Scientist: The target is a DUF952 domain-containing protein from Pseudoalteromonas phenolica: MKSAIYLILPRTQVADVLAQPFYITPSIESEGFIHACSELQIDYVVARFYEDKGPLALLKVDPDLITAEVKYEGATNNPELGLFPHIYGPLNTSAVVEVSELKYQ

The starting binder is a nanobody: EVQLLESGGGEVQPGGSLRLSCAASGFTFSDHAMSWYRQAPGKQREWVSTILKDGTTWYAESVKGRFTISRDNAKNTLYLQMSSLRAEDTAVYYCAKFKDTDDEWGAGAEFYWGQGTLVTVKP

Predicted starting complex, target first:
């Protein structure tokens, strides 16, 4: 597996999301893609976007199984974080290979 | 306030065609992505297709090549042209709009739903 891609969402949503064959987000509406992150980017994303969002889960996604186009783009001012994976279209949930709990939420 | 009203469902023979409509009100239709979902008896609701405000479209693999999503912004109406219908397409079809959110990452998407229109493809 190439480097895994991670999605972050509230734990209460995991079962419903995984029960459907495709997952979409409002960022498809506003930006044309689903936001995702690499393992090194998880802590940054949680702190920046998910503070006080209750208990969270990580969905580990195998990029070789994603049917939509994945582009690495966008960056912070911290070059060690690298570019962010963006999924240009609905995510096939069959690409999710692991679900885990974020322990700081 | 957001209202979505589907119509155009009915019974059809295998290989037949139907056109579904969704009349939208309570929001600026042309500013939003619109989606179709469907729910077959005993199954969870599944995504069918999405169209963005710029006309970009995506389709579930099971309907690609057979279904065409479109919109008429002057009439605040979303459409789904279905062709080559199969028994597996039997479902209640729902029009959907994302609820507004200020979350840039958009996790936890929620939708406004219509009440649905039934499509039955005869065996």
């Amino acid at each position: 597996m190439k480097s895994a891609i991670y999605l972050i969402l509230p734990r209460t949503q995991v079962a419903d999301v995984l029960a459907q064959p495709f997952y979409i987000t409002p960022s498809i509406e506003s930006e044309g893609f689903i936001h995702a992150c690499s393992e090194l980017q998880i802590d940054y994303v949680v702190a920046r976007f998910y503070e006080d969002k209750g208990p969270l889960a990580l969905l580990k996604v195998d990029p070789d199984l994603i049917t939509a186009e994945v582009k690495y783009e966008g960056a912070t001012n911290n070059p060690e974080l690298g570019l962010f994976p963006h999924i240009y279209g609905p995510l096939n949930t069959s690409a999710v290979v692991e679900v885990s709990e974020l322990k700081y939420q | 306030e957001v209202q979505l009203l589907e119509s155009g469902g009915g019974e059809v023979q295998p290989g037949g065609s139907l056109r579904l409509s969704c009349a939208a009100s309570g929001f600026t239709f042309s500013d939003h992505a619109m989606s179709w979902y469907r729910q077959a008896p005993g199954k969870q609701r599944e995504w069918v297709s999405t169209i963005l405000k710029d006309g970009t479209t995506w389709y579930a693999e099971s309907v690609k090549g057979r279904f065409t999503i479109s919109r008429d912004n002057a009439k605040n109406t979303l459409y789904l042209q279905m062709s080559s219908l199969r028994a597996e397409d039997t479902a209640v079809y729902y029009c959907a709009k994302f609820k507004d959110t200020d979350d840039e990452w958009g996790a936890g998407a929620e939708f406004y739903w219509g009440q649905g229109t039934l499509v039955t493809v005869k065996p």

How does it sit on the target?

Colleague: All structures and binding outcomes here are computer predictions, not measurements. Numbering runs sequentially along each chain, without an antibody scheme.

Of the binder's three variable loops, CDR1 hydrogen-bonds to target Glu29 through His32 and the Ala33 backbone. In CDR2, Leu52 and Trp58 rest against target Ile28, and Trp58 also covers target Tyr88, Gly89 and Pro90. CDR3 lays Phe98 across target Ile24, Thr25, Pro26 and Glu29, and sets Trp105 in a largely aromatic patch that includes target His35, Phe49 and Tyr50. The binder's framework contributes too, with Trp47 against target Phe22 and Pro90.

Scientist: The first round makes F98R and A109S, both in CDR3. What happens?

Colleague: The pair ranks far worse than the start, which remains the current lead. Binder Phe98 and Ala109 both lie against target Pro26, and a charge and a hydroxyl may suit that nonpolar ring poorly. The variant has no reliable pose, however, so its contacts can't confirm this, and neither edit can be singled out.

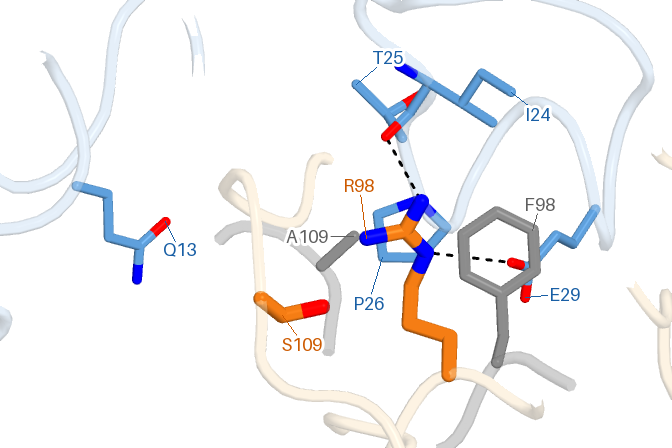
F98R and A109S near target Gln13, Ile24, Thr25, Pro26 and Glu29, with old side chains gray, new ones orange and target residues blue. Here and below, any dashes link polar atoms that lie close in one sampled model; the description keeps to bonds found in a majority of the models.

Scientist: What about H32K, in CDR1?

Colleague: It ranks about level with the current lead and isn't kept. The histidine hydrogen-bonds to target Glu29, whereas the lysine only grazes it, despite their opposite charges. Elsewhere, the binder's Arg45 backbone gains a hydrogen bond to target Gln20, and binder Ala107 meets target Leu9. Either these compensate or the histidine's bond matters little.

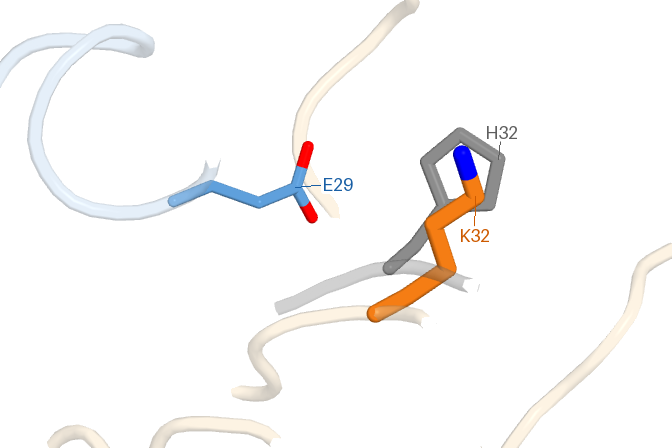
H32K beside target Glu29.

Scientist: And H32K together with T50M, in CDR2?

Colleague: That combination ranks better, and both edits enter the current lead. Binder Thr50 hardly reaches target Ile24, while the longer, nonpolar methionine settles against target Ile28. Binder Lys32 again only brushes target Glu29, and binder Glu46 leaves target Pro21. Since H32K alone makes little difference, the gain probably comes from the methionine's hydrophobic contact.

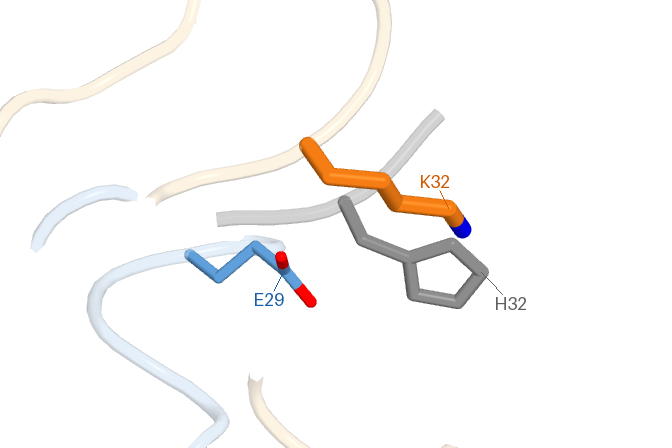
The H32K edit of this pair, with target Glu29.

Scientist: How does D103W fare in CDR3?

Colleague: It is predicted to stabilize the complex greatly, and it joins the current lead. Binder Asp103 has no consistent partner, but tryptophan lies against target Pro10, Tyr50 and Lys53. A broad aromatic face suits two rings and the hydrocarbon stem of a lysine, which plausibly explains the gain. Hydrogen bonds also appear from binder Gln44 to target Gln20 and from the binder's Gly106 backbone to target Tyr50.

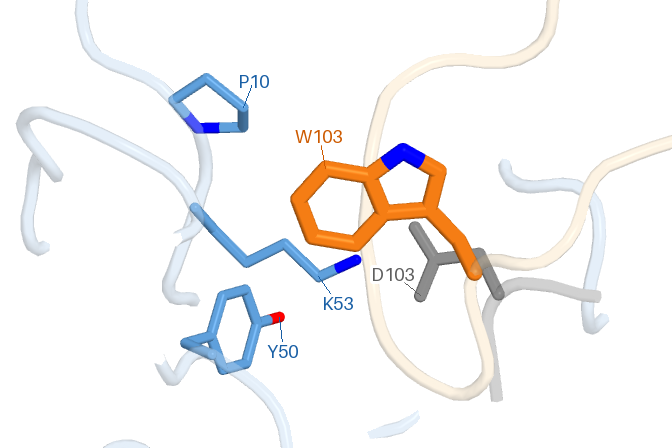
D103W with target Pro10, Tyr50 and Lys53.

Scientist: Further along that loop, what does G108L do?

Colleague: It scores above the current lead and is carried forward. The binder's backbone hydrogen bond to target Gln13 survives, and leucine adds contact with target Val17 and Tyr23. Glycine has no side chain to offer there, so the likely benefit is covering more nonpolar surface while keeping the existing bond.

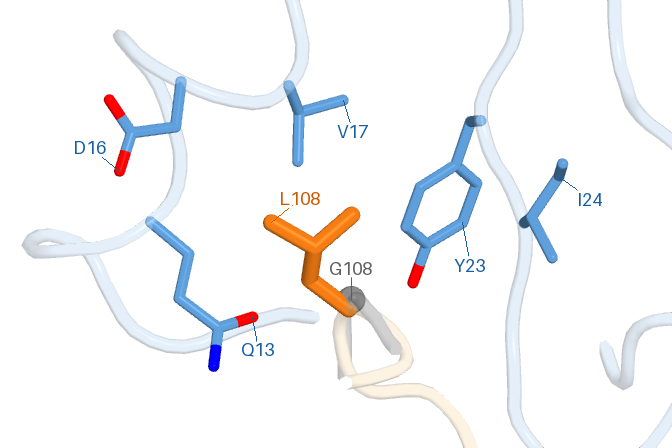
G108L among target Gln13, Asp16, Val17, Tyr23 and Ile24.

Scientist: This round puts tyrosines into CDR3, with F98Y and E104Y. How does it compare?

Colleague: It ranks lower. Binder Tyr98 gains a hydrogen bond to the backbone of target Thr25 but gives up phenylalanine's contact with target Ile24, and binder Ala109 slips off target Pro26. Binder position 104 stays at the fringe with either residue. The new bond may not repay the lost packing, though the two edits aren't separated.

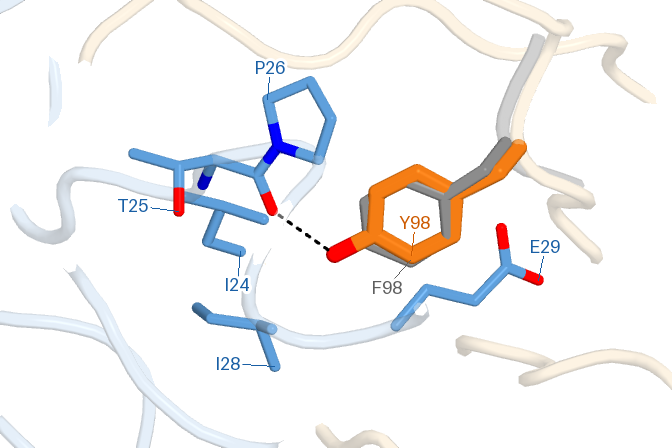
F98Y with target Ile24, Thr25, Pro26, Ile28 and Glu29.

Scientist: What about E104L with W105I, in the same loop?

Colleague: Together they are predicted to destabilize the complex. Binder Leu104 makes only glancing contact, like the glutamate. Ile105 still meets target His35, Phe49 and Tyr50, and its backbone bonds to that tyrosine, but it lacks tryptophan's reach to target Val45. The framework's hydrogen bonds to target Gln20 also disappear. Isoleucine may underfill the patch, although either edit could contribute.

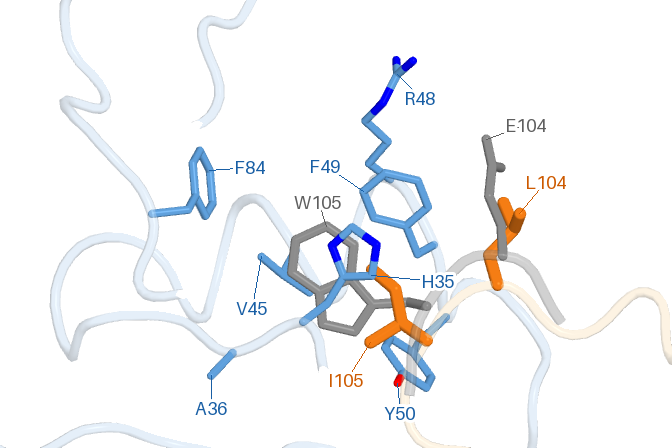
W105I and E104L near target His35, Ala36, Val45, Arg48, Phe49, Tyr50 and Phe84.

Scientist: And A109V on its own, also in CDR3?

Colleague: That scores below the current lead. Binder Ala109 fits against target Ile24, Thr25 and Pro26, with a backbone-to-backbone hydrogen bond to Ile24. Valine touches the same residues but loses the bond, and neighboring binder Leu108 comes away from target Tyr23. The branched side chain probably crowds a place where the two backbones need to be close.

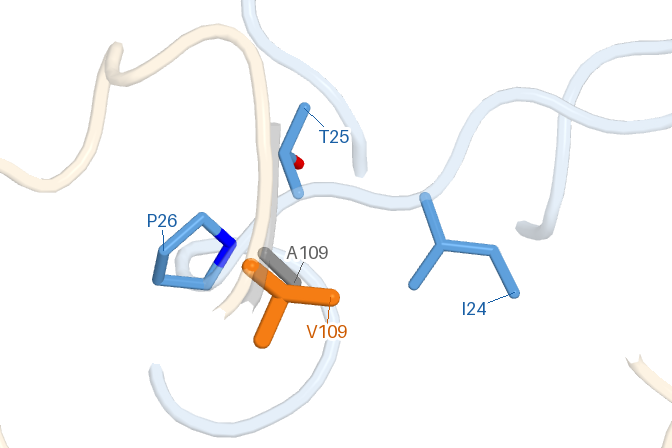
A109V beside target Ile24, Thr25 and Pro26.

Scientist: Next come A33V in CDR1 and W105Q in CDR3. What is the result?

Colleague: The design ranks far lower. Binder Val33 keeps alanine's contacts with target Glu29. Binder Gln105 holds on to target Tyr50 but loses His35, Val45 and Phe49, while binder Met50 and Leu52 leave target Ile28. A new salt bridge from binder Glu104 to target Lys53 doesn't rescue it. The contacts point toward the missing aromatic ring, but neither edit is tested alone.

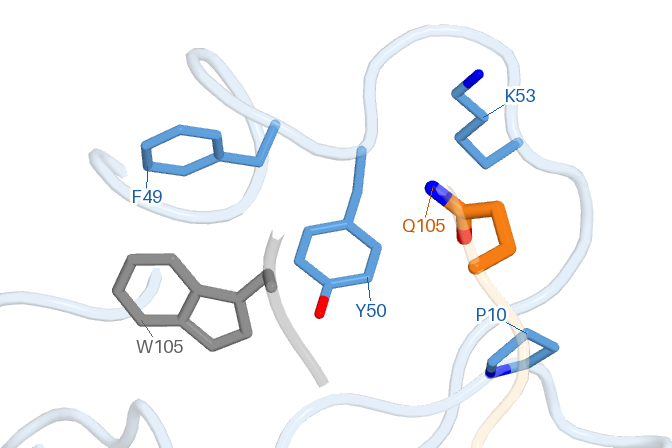
W105Q with target Pro10, Phe49, Tyr50 and Lys53, the old binder overlaid on the new pose.

Scientist: How about A33S in CDR1 with M50Q in CDR2?

Colleague: This pair scores far below the current lead. Beforehand, binder Ala33 sits against target Glu29, and binder Met50 against target Ile24 and Ile28. Afterward, the binder can't be placed with confidence, so there are no new contacts to interpret. A polar amide between isoleucines could be costly, but that is only a chemical guess.

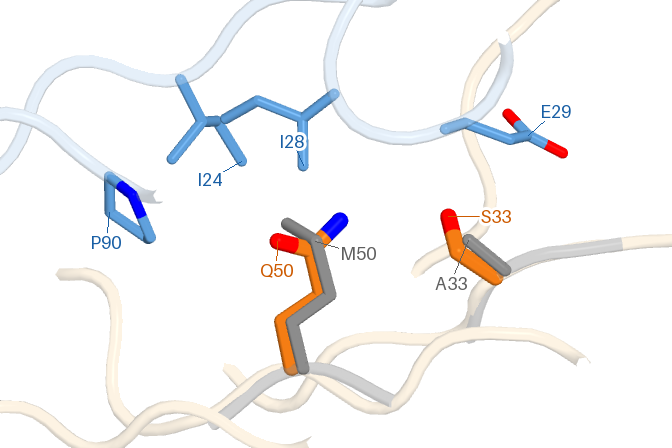
M50Q and A33S near target Ile24, Ile28, Glu29 and Pro90.

Scientist: Back in CDR3, what does F98L do?

Colleague: It ranks worse. Binder Phe98 spans target Ile24, Pro26 and Glu29, whereas leucine retains only Glu29, and binder Ala109 loses target Pro26 as well. Being hydrophobic seems insufficient here, as the site appears to need the breadth of the phenyl ring.

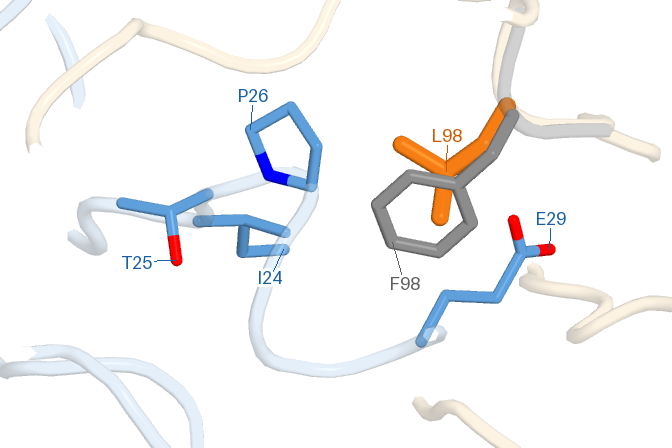
F98L with target Ile24, Thr25, Pro26 and Glu29.

Scientist: And the adjacent CDR3 edits L108W and A109Q?

Colleague: They are predicted to destabilize the complex severely. Binder Trp108 lies against target Pro10 and Gln13, giving up leucine's contacts with Val17 and Tyr23 and the hydrogen bond to Gln13. Binder Gln109 bonds to the target's Ile24 backbone but loses Thr25 and Pro26. Farther off, binder Trp58 parts from target Tyr88. The combined bulk may shift the binder's seating.

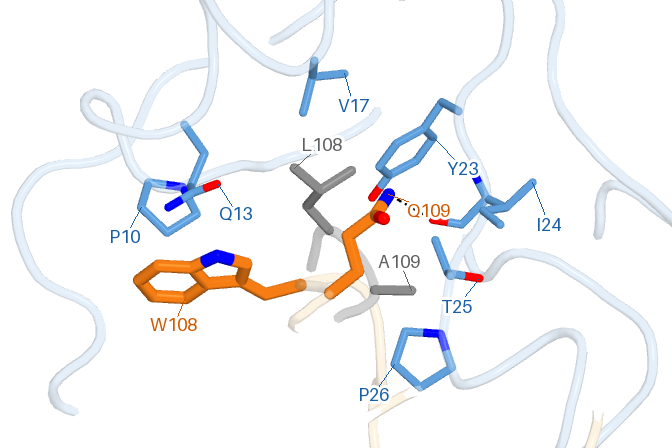
L108W and A109Q among target Pro10, Gln13, Val17, Tyr23, Ile24, Thr25 and Pro26.

Scientist: What happens with F111W, near the end of CDR3?

Colleague: The variant ranks lower than the current lead. Binder Phe111 only skims target Ile24, and tryptophan makes fuller contact with it. But binder Met50 loses target Ile28, and binder Glu46 loses target Pro21. The larger ring may gain its contact at the expense of the fit elsewhere.

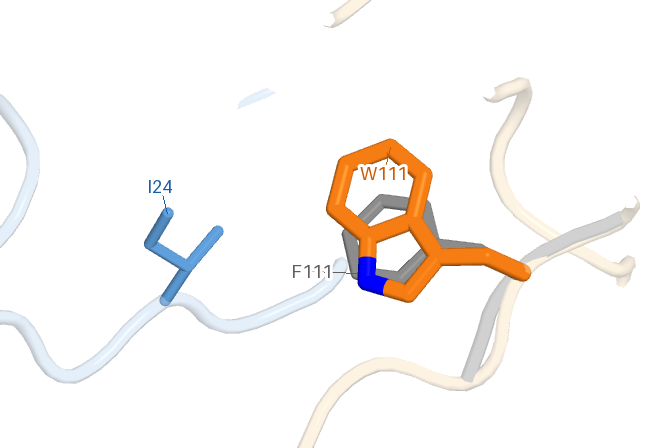
F111W beside target Ile24.

Scientist: Over in CDR2, how does L52Y compare?

Colleague: It scores below the current lead. Tyrosine reaches target Glu29 and Gly32 and hydrogen-bonds to their backbones, but leucine's contact with target Ile28 is gone. Exposed backbone groups can already bond to water, so the new bonds may be worth less than the hydrophobic contact they replace.

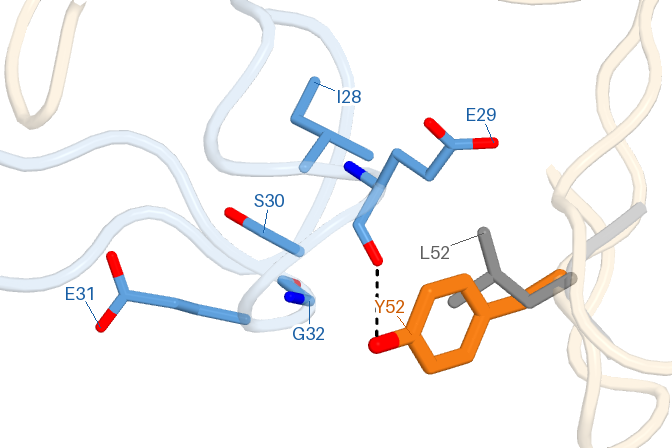
L52Y with target Ile28, Glu29, Ser30, Glu31 and Gly32.

Scientist: And W58L, in that same loop?

Colleague: The edit is predicted to destabilize the complex. Binder Trp58 covers target Ile28, Tyr88, Gly89 and Pro90 and hydrogen-bonds to the Tyr88 backbone. Leucine scarcely reaches them, and its side chain has no hydrogen-bond donor, so it probably falls short in both size and chemistry. The framework's bonds to target Gln20 go too.

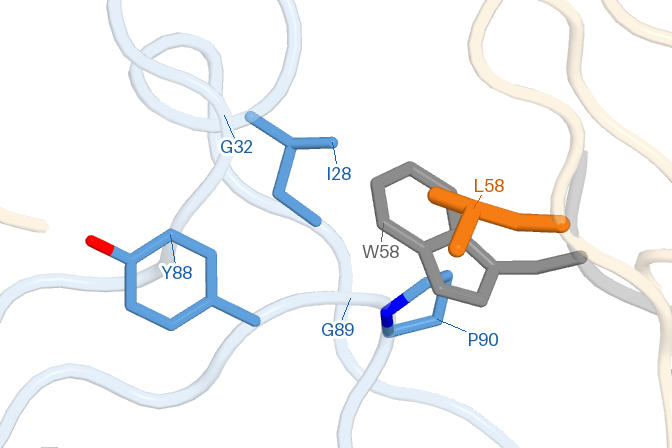
W58L near target Ile28, Gly32, Tyr88, Gly89 and Pro90.

Scientist: What does K32S do in CDR1?

Colleague: The ranking is essentially unchanged, and the current lead keeps lysine. Both side chains make only faint contact with target Glu29. With histidine and lysine also comparable earlier, this binder position seems to contribute little through its side chain.

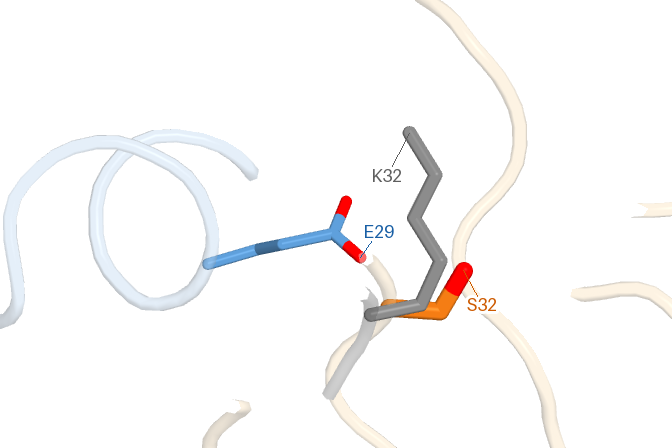
K32S beside target Glu29.

Scientist: How does W58T fare in CDR2?

Colleague: It ranks worse. Threonine merely brushes target Pro90, losing tryptophan's broad contact and its bond to the target's Tyr88 backbone, and the framework again lets go of target Gln20. As with leucine, the side chain seems too short, and offering a hydroxyl doesn't make up for that.

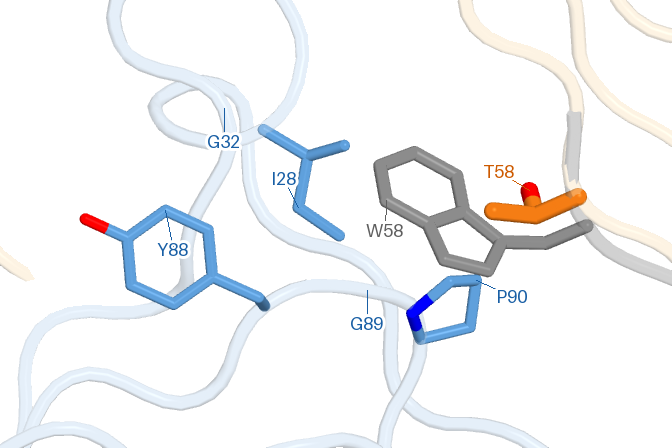
W58T near target Ile28, Gly32, Tyr88, Gly89 and Pro90.

Scientist: Which design comes out best overall?

Colleague: The one carrying H32K, T50M, D103W and G108L. It ranks far better than the start, and its interface is predicted with confidence. Its sequence is: EVQLLESGGGEVQPGGSLRLSCAASGFTFSDKAMSWYRQAPGKQREWVSMILKDGTTWYAESVKGRFTISRDNAKNTLYLQMSSLRAEDTAVYYCAKFKDTDWEWGALAEFYWGQGTLVTVKP

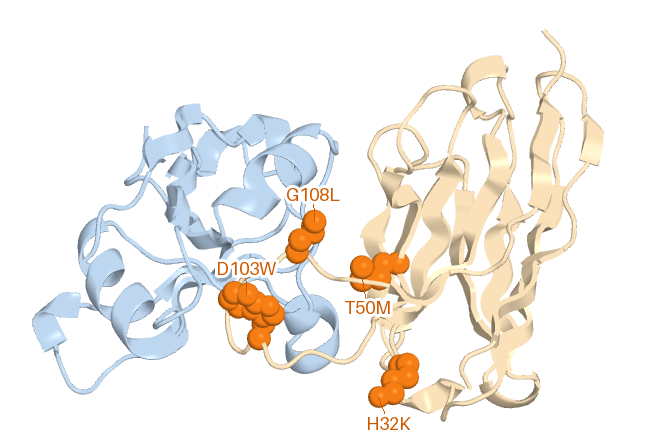
The whole final complex, with the target pale blue, the binder pale orange and side chains that differ from the start as orange spheres.

Scientist: So what does this target want from a binder?

Colleague: The predictions favor adding hydrophobic contact where the binder's side chains offer little: methionine at 50 against target Ile24 and Ile28, tryptophan at 103 against target Pro10, Tyr50 and Lys53, and leucine at 108 against target Val17 and Tyr23.

They also favor keeping the binder's broad rings, with Trp58 over target Tyr88 to Pro90, Phe98 across target Ile24, Pro26 and Glu29, and probably Trp105 in the patch around target Phe49, though that evidence comes from paired edits. Binder position 52 does better as a leucine on target Ile28, and 109 as a small alanine that preserves its backbone bond. Binder position 32 tolerates each residue tried.

The predictions disfavor shrinking those rings, trading nonpolar packing for extra hydrogen bonds, and adding bulk at binder positions 109 or 111. A larger side chain appears to help when it reaches unused target surface and leaves the main contacts in place.